# Fitting a minibinder to a bacterial La-type protein

A surface that mixes oily side chains, charged groups and exposed backbone poses a chemical problem: a binder must cover it without leaving polar atoms stripped of water and short of partners. Here that surface belongs to a bacterial HTH La-type RNA-binding domain-containing protein, and a 68-residue minibinder meets it with two helices. All structures and binding outcomes are computed, not measured.

Target sequence: MILGANGMMGPWVSKLLNKDHEIIETDLVKIDSNINFYKIDISNLNEVLEISKNVDAIINLSVYRKDRDMAFNVNTLGTYNMMKAAEENKISRIINTGPHFVLAGPSFETYDFNINSNIPNQPGVNIYALTKSLGNEICKIFADNNDFIYIQTLLFYHLYSEELTLGGSDKKFDKLRDSLNPFSVTWEDAAMAIKLALEIELEKLDSRAETYFISEDLPHTKFINSKAKKKLGWIPRNKLKSLWSYDE

Starting binder: DYIYDRFVSKFKAILEEAPNMGKELAIDELEESIEKIEYMVLYLDEKKVKVLLKLKKETEEALREAKK

Modelled complex:
């Protein structure tokens, strides 16, 4: 089951998973779709409980970035509702998502060393970072309290389409090229990481609560993506590397 | 085409629901639709770009109404 299926990541995940998996898509806004699609408010526990009956896995792509009340209702309360439903409906596989600043505040320039995904959460007070980080803490607590629940948290931010790399040196893309950062990844590579997290044998995970940085191999040393490569077998296509304009 | 069709359907659904949303939610959703359209028109063909630019104009009108 996918929560937040109409978000920026949702169509990429659904496109990739429809080949091999039965998909239930949910979002606050219903669209006309050939896939099983349901209008669900993740902040409503009863709606989440009902739709997740007979579900083998939950992929949480839901997010709200700006309005304080919506950010708490979606990113924090909604994540609690998801985990409560997993507990009650015996759903062992949960894939949660969020930005890198779930662990390390919005500014990566303040970190001078290799950051791994096992560090304690230090999101700061930005409403998006804080509410997603609190949701991530809720996931860890539910996994600790339930010996059958496995949570895999995939952290990605600054996502791009691979199709932008086809423009090469076209000057109309200069502004997008200049926006690349150490945490950048393509939609395609991030969707593959989600697929691998869905398909990995749970007993191969080192713990019931794992966190991964999902970034391309850009020439920096700020964030360590090696855990995703080693544990999930994730192989980024590294299409953004050709657009990198910073000093190596 | 699947990715394009999904986002077009979303943009149309947001336009229909905007009058029934709370003011701040409607503004946020309409602004996000505009930002996504502006990104998508950079790499899609002319036929798809024409559809998206029409949706962008309609979304901008809805955004102005939501801000009143």
């Amino acid at each position: 089951m996918i929560l937040g299926a109409n978000g920026m990541m949702g169509p990429w995940v659904s496109k990739l998973l429809n080949k091999d998996h039965e998909i239930i898509e949910t979002d606050l806004v219903k669209i006309d779709s050939n896939i099983n699609f349901y209008k669900i408010d993740i902040s409503n526990l009863n709606e989440v409980l009902e739709i997740s009956k007979n579900v083998d896995a939950i992929i949480n792509l839901s997010v709200y970035r700006k309005d304080r009340d919506m950010a708490f209702n979606v990113n924090t309360l909604g994540t609690y509702n998801m985990m409560k439903a997993a507990e009650e409906n015996k759903i062992s596989r949960i894939i949660n998502t969020g930005p890198h600043f779930v662990l390390a505040g919005p500014s990566f320039e303040t970190y001078d060393f290799n950051i791994n995904s096992n560090i304690p959460n230090q999101p700061g007070v930005n409403i998006y970072a804080l509410t997603k980080s609190l949701g991530n803490e809720i996931c860890k607590i539910f996994a600790d309290n339930n010996d059958f629940i496995y949570i895999q948290t995939l952290l990605f931010y600054h996502l791009y389409s691979e199709e932008l790399t086809l423009g090469g040196s076209d000057k109309k893309f200069d502004k997008l090229r200049d926006s690349l950062n150490p945490f950048s990844v393509t939609w395609e590579d991030a969707a593959m990481a989600i697929k691998l997290a869905l398909e990995i044998e749970l007993e191969k995970l080192d713990s019931r609560a794992e966190t991964y940085f999902i970034s391309e191999d850009l020439p920096h040393t700020k964030f360590i993506n090696s855990k995703a490569k080693k544990k999930l077998g994730w192989i980024p296509r590294n299409k953004l590397k050709s657009l990198w304009s910073y000093d190596e | 085409d699947y990715i394009y069709d999904r986002f077009v359907s979303k943009f149309k659904a947001i336009l229909e629901e905007a009058p029934n949303m709370g003011k701040e939610l409607a503004i946020d959703e309409l602004e996000e639709s505009i930002e996504k359209i502006e990104y998508m028109v950079l790499y899609l063909d002319e036929k798809k770009v024409k559809v998206l630019l029409k949706l962008k104009k309609e979304t901008e009108e809805a955004l102005r109404e939501a801000k009143k």

Each mutant is built on, and compared with, the template, meaning the best design so far. Substitutions are always in the binder and carry forward only where stated.

## 1. Tyrosine 2 to asparagine

Problem: Tyr2, in the binder's first helix, rests against target Pro11, Ser14 and Lys15. Is the asparagine mutant predicted to hold on more tightly?

Solution: Seemingly not; its grip loosens. No reliable bound arrangement emerges, but asparagine is probably too small and polar to replace the ring.

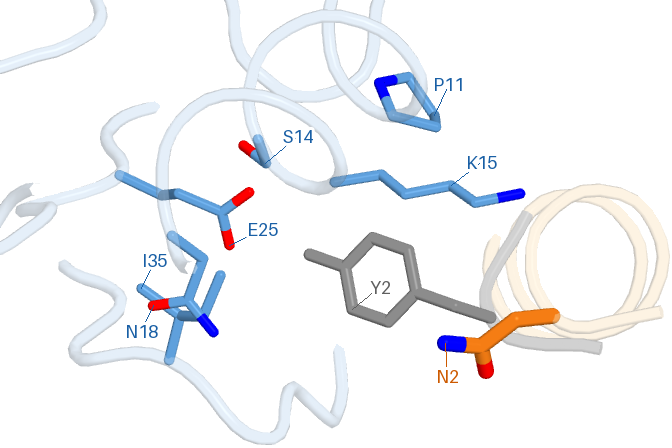
Tyrosine 2 (gray) to asparagine (orange), with target residues including Pro11, Ser14 and Lys15 in blue. Only one of the repeated predictions is pictured each time, with dashes for its possible hydrogen bonds; the text goes by what most predictions agree on, which may be fewer bonds.

## 2. Arginine 6 to leucine

Problem: Binder Arg6 forms a salt bridge with target Glu25, hydrogen-bonds to Asn6 and the Ala5 backbone, and touches Pro11 and Ile31. Does leucine make a stronger binder or a weaker one?

Solution: A weaker one is predicted, with uncertain placement. Leucine can supply neither charge nor side-chain hydrogen bonds, which likely explains the loss.

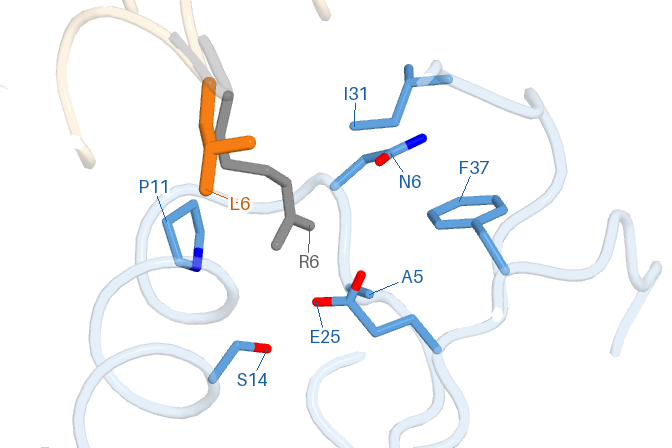
Arginine 6 to leucine, beside target Ala5, Asn6 and Glu25.

## 3. Isoleucine 3 to tyrosine and leucine 42 to methionine

Problem: Binder Ile3 nestles against target Pro11, Trp12 and Lys15, while Leu42, in the binder's second helix, meets target Phe173. Are these substitutions together likely to harm binding?

Solution: Yes, harm is predicted, and the complex is too uncertain to assign contacts. Tyrosine may crowd its site, but neither substitution can be blamed separately.

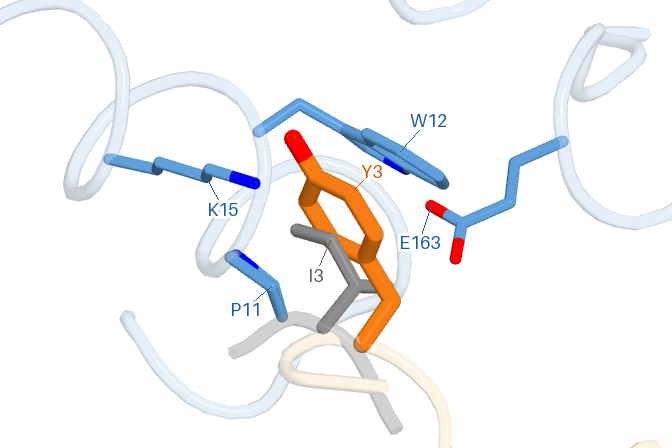
Isoleucine 3 to tyrosine, near target Pro11, Trp12 and Lys15.

## 4. Isoleucine 3 to leucine

Problem: How does affinity respond when leucine replaces binder Ile3 against target Pro11, Trp12 and Lys15?

Solution: Computed affinity decreases, and no dependable docking appears. The two side chains match in size and are similarly oily, so the site may favor isoleucine's particular branching.

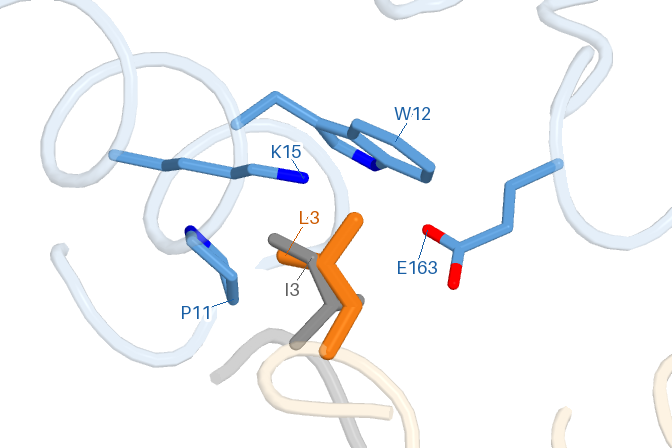
Isoleucine 3 to leucine, with target Pro11, Trp12 and Lys15.

## 5. Isoleucine 3 to aspartate

Problem: With aspartate replacing binder Ile3 at that same patch, does the mutant hold the target more tightly?

Solution: Seemingly not; its modelled grip loosens, and its position is unresolved. Burying a carboxylate against target Pro11 and Trp12 is probably costly, even with Lys15 nearby.

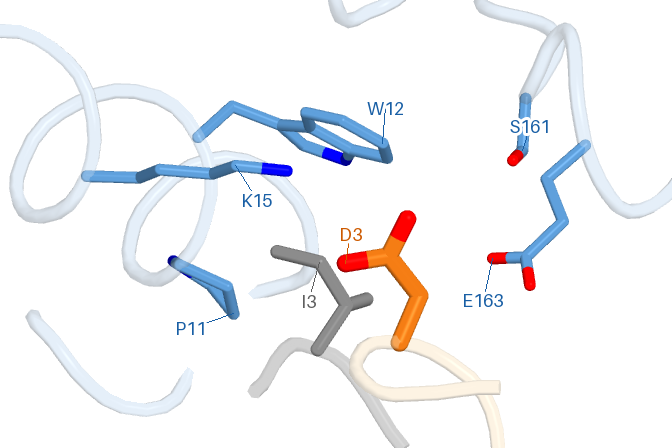
Isoleucine 3 to aspartate, near target Pro11, Trp12, Lys15 and Glu163.

## 6. Aspartate 28 to isoleucine

Problem: Asp28, in the binder's second helix, hydrogen-bonds to target Tyr64 and lies against both Tyr64 and Lys66. Is the isoleucine mutant stronger or weaker than the template?

Solution: Neither; it is predicted to bind about equally, so the template stays. Ile28 touches target Tyr64, Asp67 and Met70, while several contacts shift elsewhere. The new packing may offset the lost hydrogen bond.

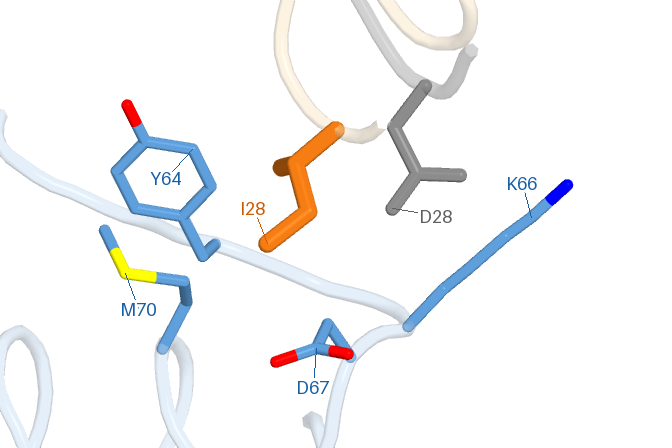
Aspartate 28 to isoleucine, among target Tyr64, Lys66, Asp67 and Met70.

## 7. Tyrosine 2 to lysine

Problem: Binder Tyr2 covers target Pro11, Ser14 and Lys15. Is lysine here likely to harm binding?

Solution: Yes, the prediction suggests so, though it yields no trustworthy geometry. As with asparagine, losing the broad aromatic face is a plausible cause, and repulsion from target Lys15 could add to it.

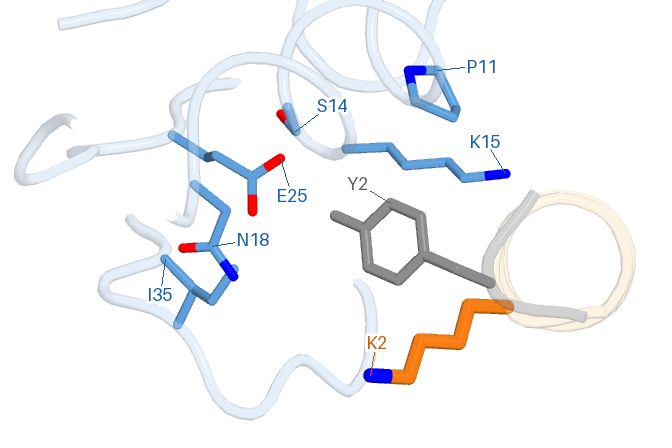
Tyrosine 2 to lysine, beside target Pro11, Ser14 and Lys15.

## 8. Glutamate 24 to glutamine

Problem: Glu24, in the binder's second helix, sits close to target Asp67, which is also negative. What effect does glutamine have on affinity?

Solution: Predicted affinity increases, and this mutant becomes the template. Gln24 settles against target Asp67; binder Leu25 gains target Leu28, while binder Tyr2 loses target Ser14. The neutral amide probably relieves repulsion while keeping nearly the same shape.

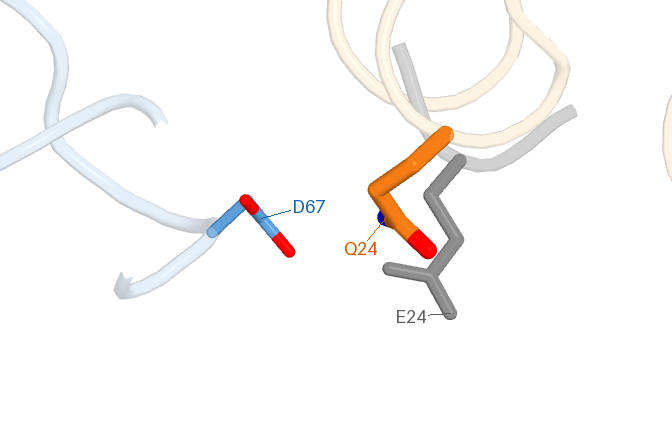
Glutamate 24 to glutamine, next to target Asp67.

## 9. Leucine 42 to lysine

Problem: In this template, binder Leu42 has no consistent target contact. Does the lysine mutant hold on more tightly?

Solution: Seemingly not; its predicted grip loosens greatly, with no convincing bound arrangement. The contacts do not explain this, although repulsion from nearby target Lys172 is one possibility.

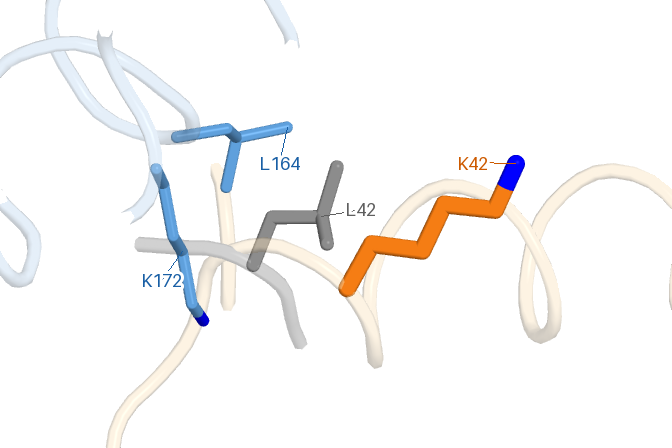
Leucine 42 to lysine, near target Leu164 and Lys172.

## 10. Alanine 13 to valine

Problem: Ala13, in the binder's first helix, only grazes target Val29, Lys30 and Ile31. Does valine give a stronger binder or a weaker one?

Solution: A far weaker one is predicted, and its contacts cannot be read reliably. Valine may be too bulky beside this target loop, and it also suits helices less well than alanine.

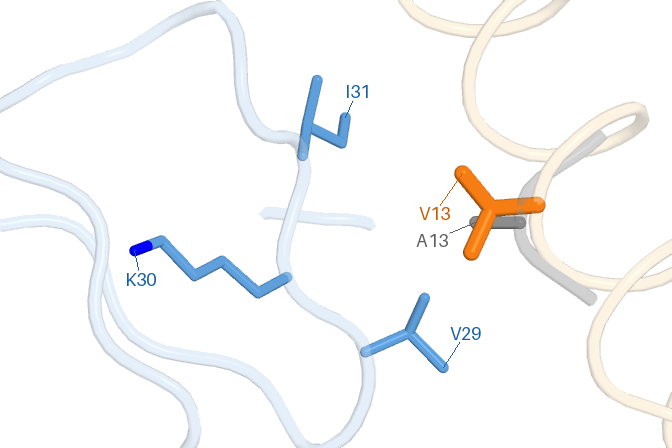
Alanine 13 to valine, beside target Val29, Lys30 and Ile31.

## 11. Aspartate 28 to methionine

Problem: Binder Asp28 still hydrogen-bonds to target Tyr64 and leans on Tyr64 and Lys66. Is methionine likely to harm binding?

Solution: Yes, severe harm is predicted. Met28 reaches target Asp67 and Met70 but leaves Tyr64. Despite new hydrogen bonds elsewhere, binder Gln24 and Leu25 lose contacts, and binder Glu31 loses its salt bridge to target Lys66. Isoleucine gave up the same hydrogen bond harmlessly on the earlier template, so this wider disturbance seems the likelier cause.

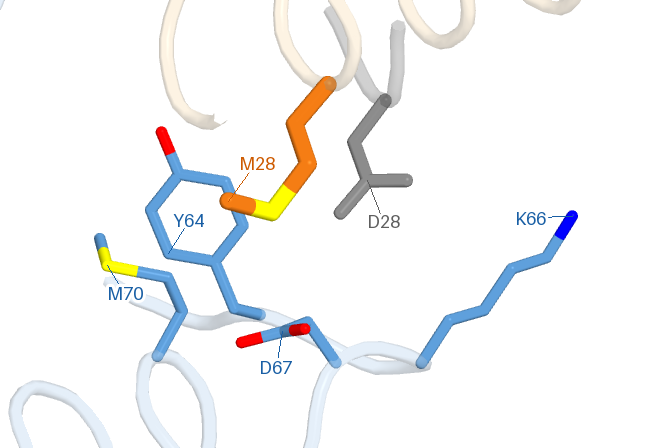
Aspartate 28 to methionine, among target Tyr64, Lys66, Asp67 and Met70.

## 12. Lysine 10 to glutamine

Problem: Lys10, in the binder's first helix, lies along target Asn6 and hydrogen-bonds to its backbone. How does glutamine affect affinity?

Solution: Modelled affinity decreases. Gln10 keeps both interactions and adds target Ile31, although binder Leu25 loses target Leu28 amid other shifts. The contacts offer no clear explanation; the positive charge may matter.

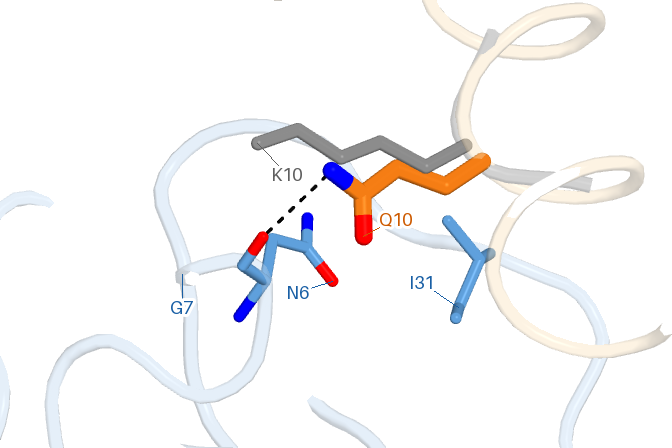
Lysine 10 to glutamine, with target Asn6, Gly7 and Ile31.

## 13. Arginine 6 to leucine, with Gln24 present

Problem: Binder Arg6 still engages target Ala5, Asn6, Pro11, Glu25 and Ile31. On this template, does the leucine mutant hold on more tightly?

Solution: Seemingly not; its computed grip loosens sharply, and its placement is again doubtful. Losses on both templates suggest that arginine's salt bridge and hydrogen bonds anchor the first helix.

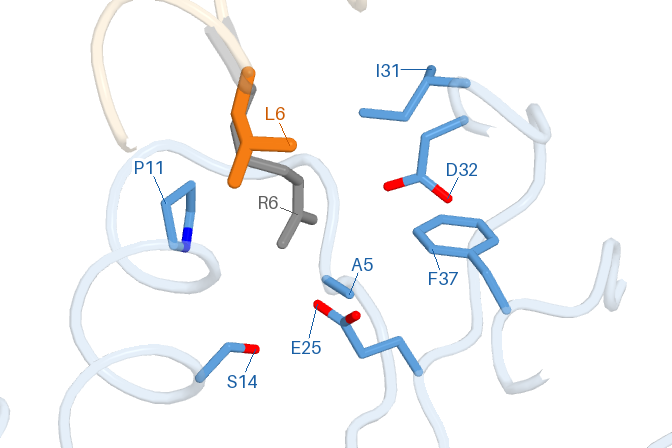
Arginine 6 to leucine, near target Ala5, Pro11, Glu25 and Ile31.

## 14. Phenylalanine 7 to arginine

Problem: Phe7, in the binder's first helix, presses on target Met8 and Pro11. Is the arginine mutant stronger or weaker than the template?

Solution: It is predicted to be stronger and becomes the template. Arg7 keeps contact with target Met8 and hydrogen-bonds to its backbone. That bond may outweigh the lost Pro11 contact and binder Ile3's separation from target Lys15, since arginine offers both a carbon stem for packing and a polar tip.

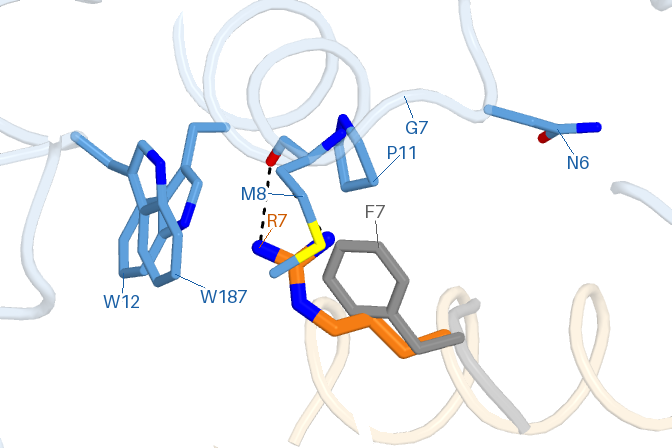
Phenylalanine 7 to arginine, beside target Met8, Pro11 and Trp12.

## 15. Glutamate 29 to methionine and lysine 36 to glutamate

Problem: In the binder's second helix, Glu29 has no lasting target partner, and Lys36 touches target Met8. Is this pair of substitutions likely to harm binding?

Solution: No, a benefit is predicted, and both enter the template. Met29 lies against target Leu28 and Val29, Glu36 retains the Met8 contact, and binder Leu25 gains target Met70. Added hydrophobic burial is a plausible reason, but neither substitution is tested alone.

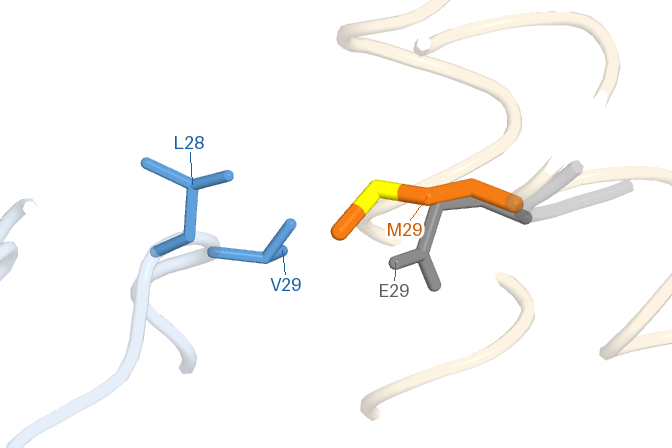
Glutamate 29 to methionine, with target Leu28 and Val29.

## 16. Arginine 7 to glutamine and methionine 29 to alanine

Problem: Binder Arg7 touches and hydrogen-bonds to target Met8, while binder Met29 covers target Leu28 and Val29. What do these substitutions together do to affinity?

Solution: Predicted affinity decreases, so the template stands. Gln7 merely brushes target Pro11, Ala29 finds no regular partner, and several contacts vanish elsewhere. The shorter side chains probably lack the reach, though their separate effects are unknown.

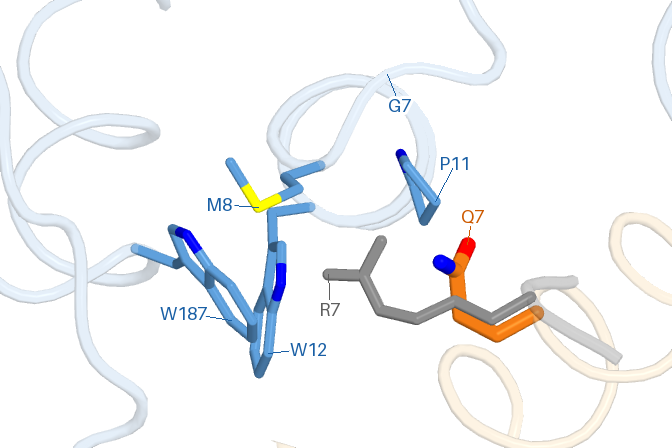
Arginine 7 to glutamine, near target Met8, Pro11 and Trp12.

## What does this target want from a binder?

The best design is mutant 15, predicted to bind far better than the start. It carries glutamate 24 to glutamine, phenylalanine 7 to arginine, glutamate 29 to methionine and lysine 36 to glutamate.

Final binder: DYIYDRRVSKFKAILEEAPNMGKQLAIDMLEESIEEIEYMVLYLDEKKVKVLLKLKKETEEALREAKK

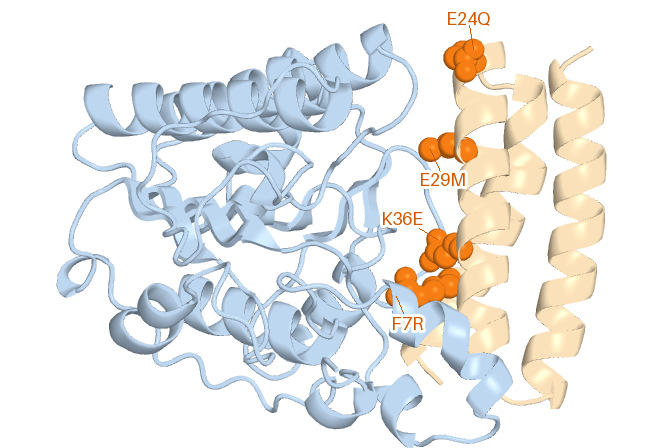
The final complex, with the target pale blue, the binder pale orange and side chains that differ from the start as orange spheres.

On the binder's first helix, the predictions favor aromatic Tyr2 and branched Ile3 around target Pro11. They also favor long, positive hydrogen-bond donors: Arg6 for target Glu25 and the Ala5 backbone, Arg7 for the target's Met8 backbone, and Lys10 for its Asn6 backbone.

On the second helix, they favor neutral Gln24 beside target Asp67, and hydrophobic Met29 over target Leu28 and Val29, in combination with binder Glu36. Binder Asp28 hydrogen-bonds to target Tyr64, though isoleucine there is tolerated in the starting design. Other modelled contacts remain untested: binder Glu31, Glu32 and Glu35 pair with target Arg65 or Lys66, and binder Tyr39 and Tyr43 meet target Ser161 and Trp187.

The predictions argue against replacing the ring at binder position 2 with asparagine or lysine, reshaping or charging position 3, and removing the charge at 6 or 10. They also disfavor valine at 13, a negative charge at 24, methionine at 28 and lysine at 42.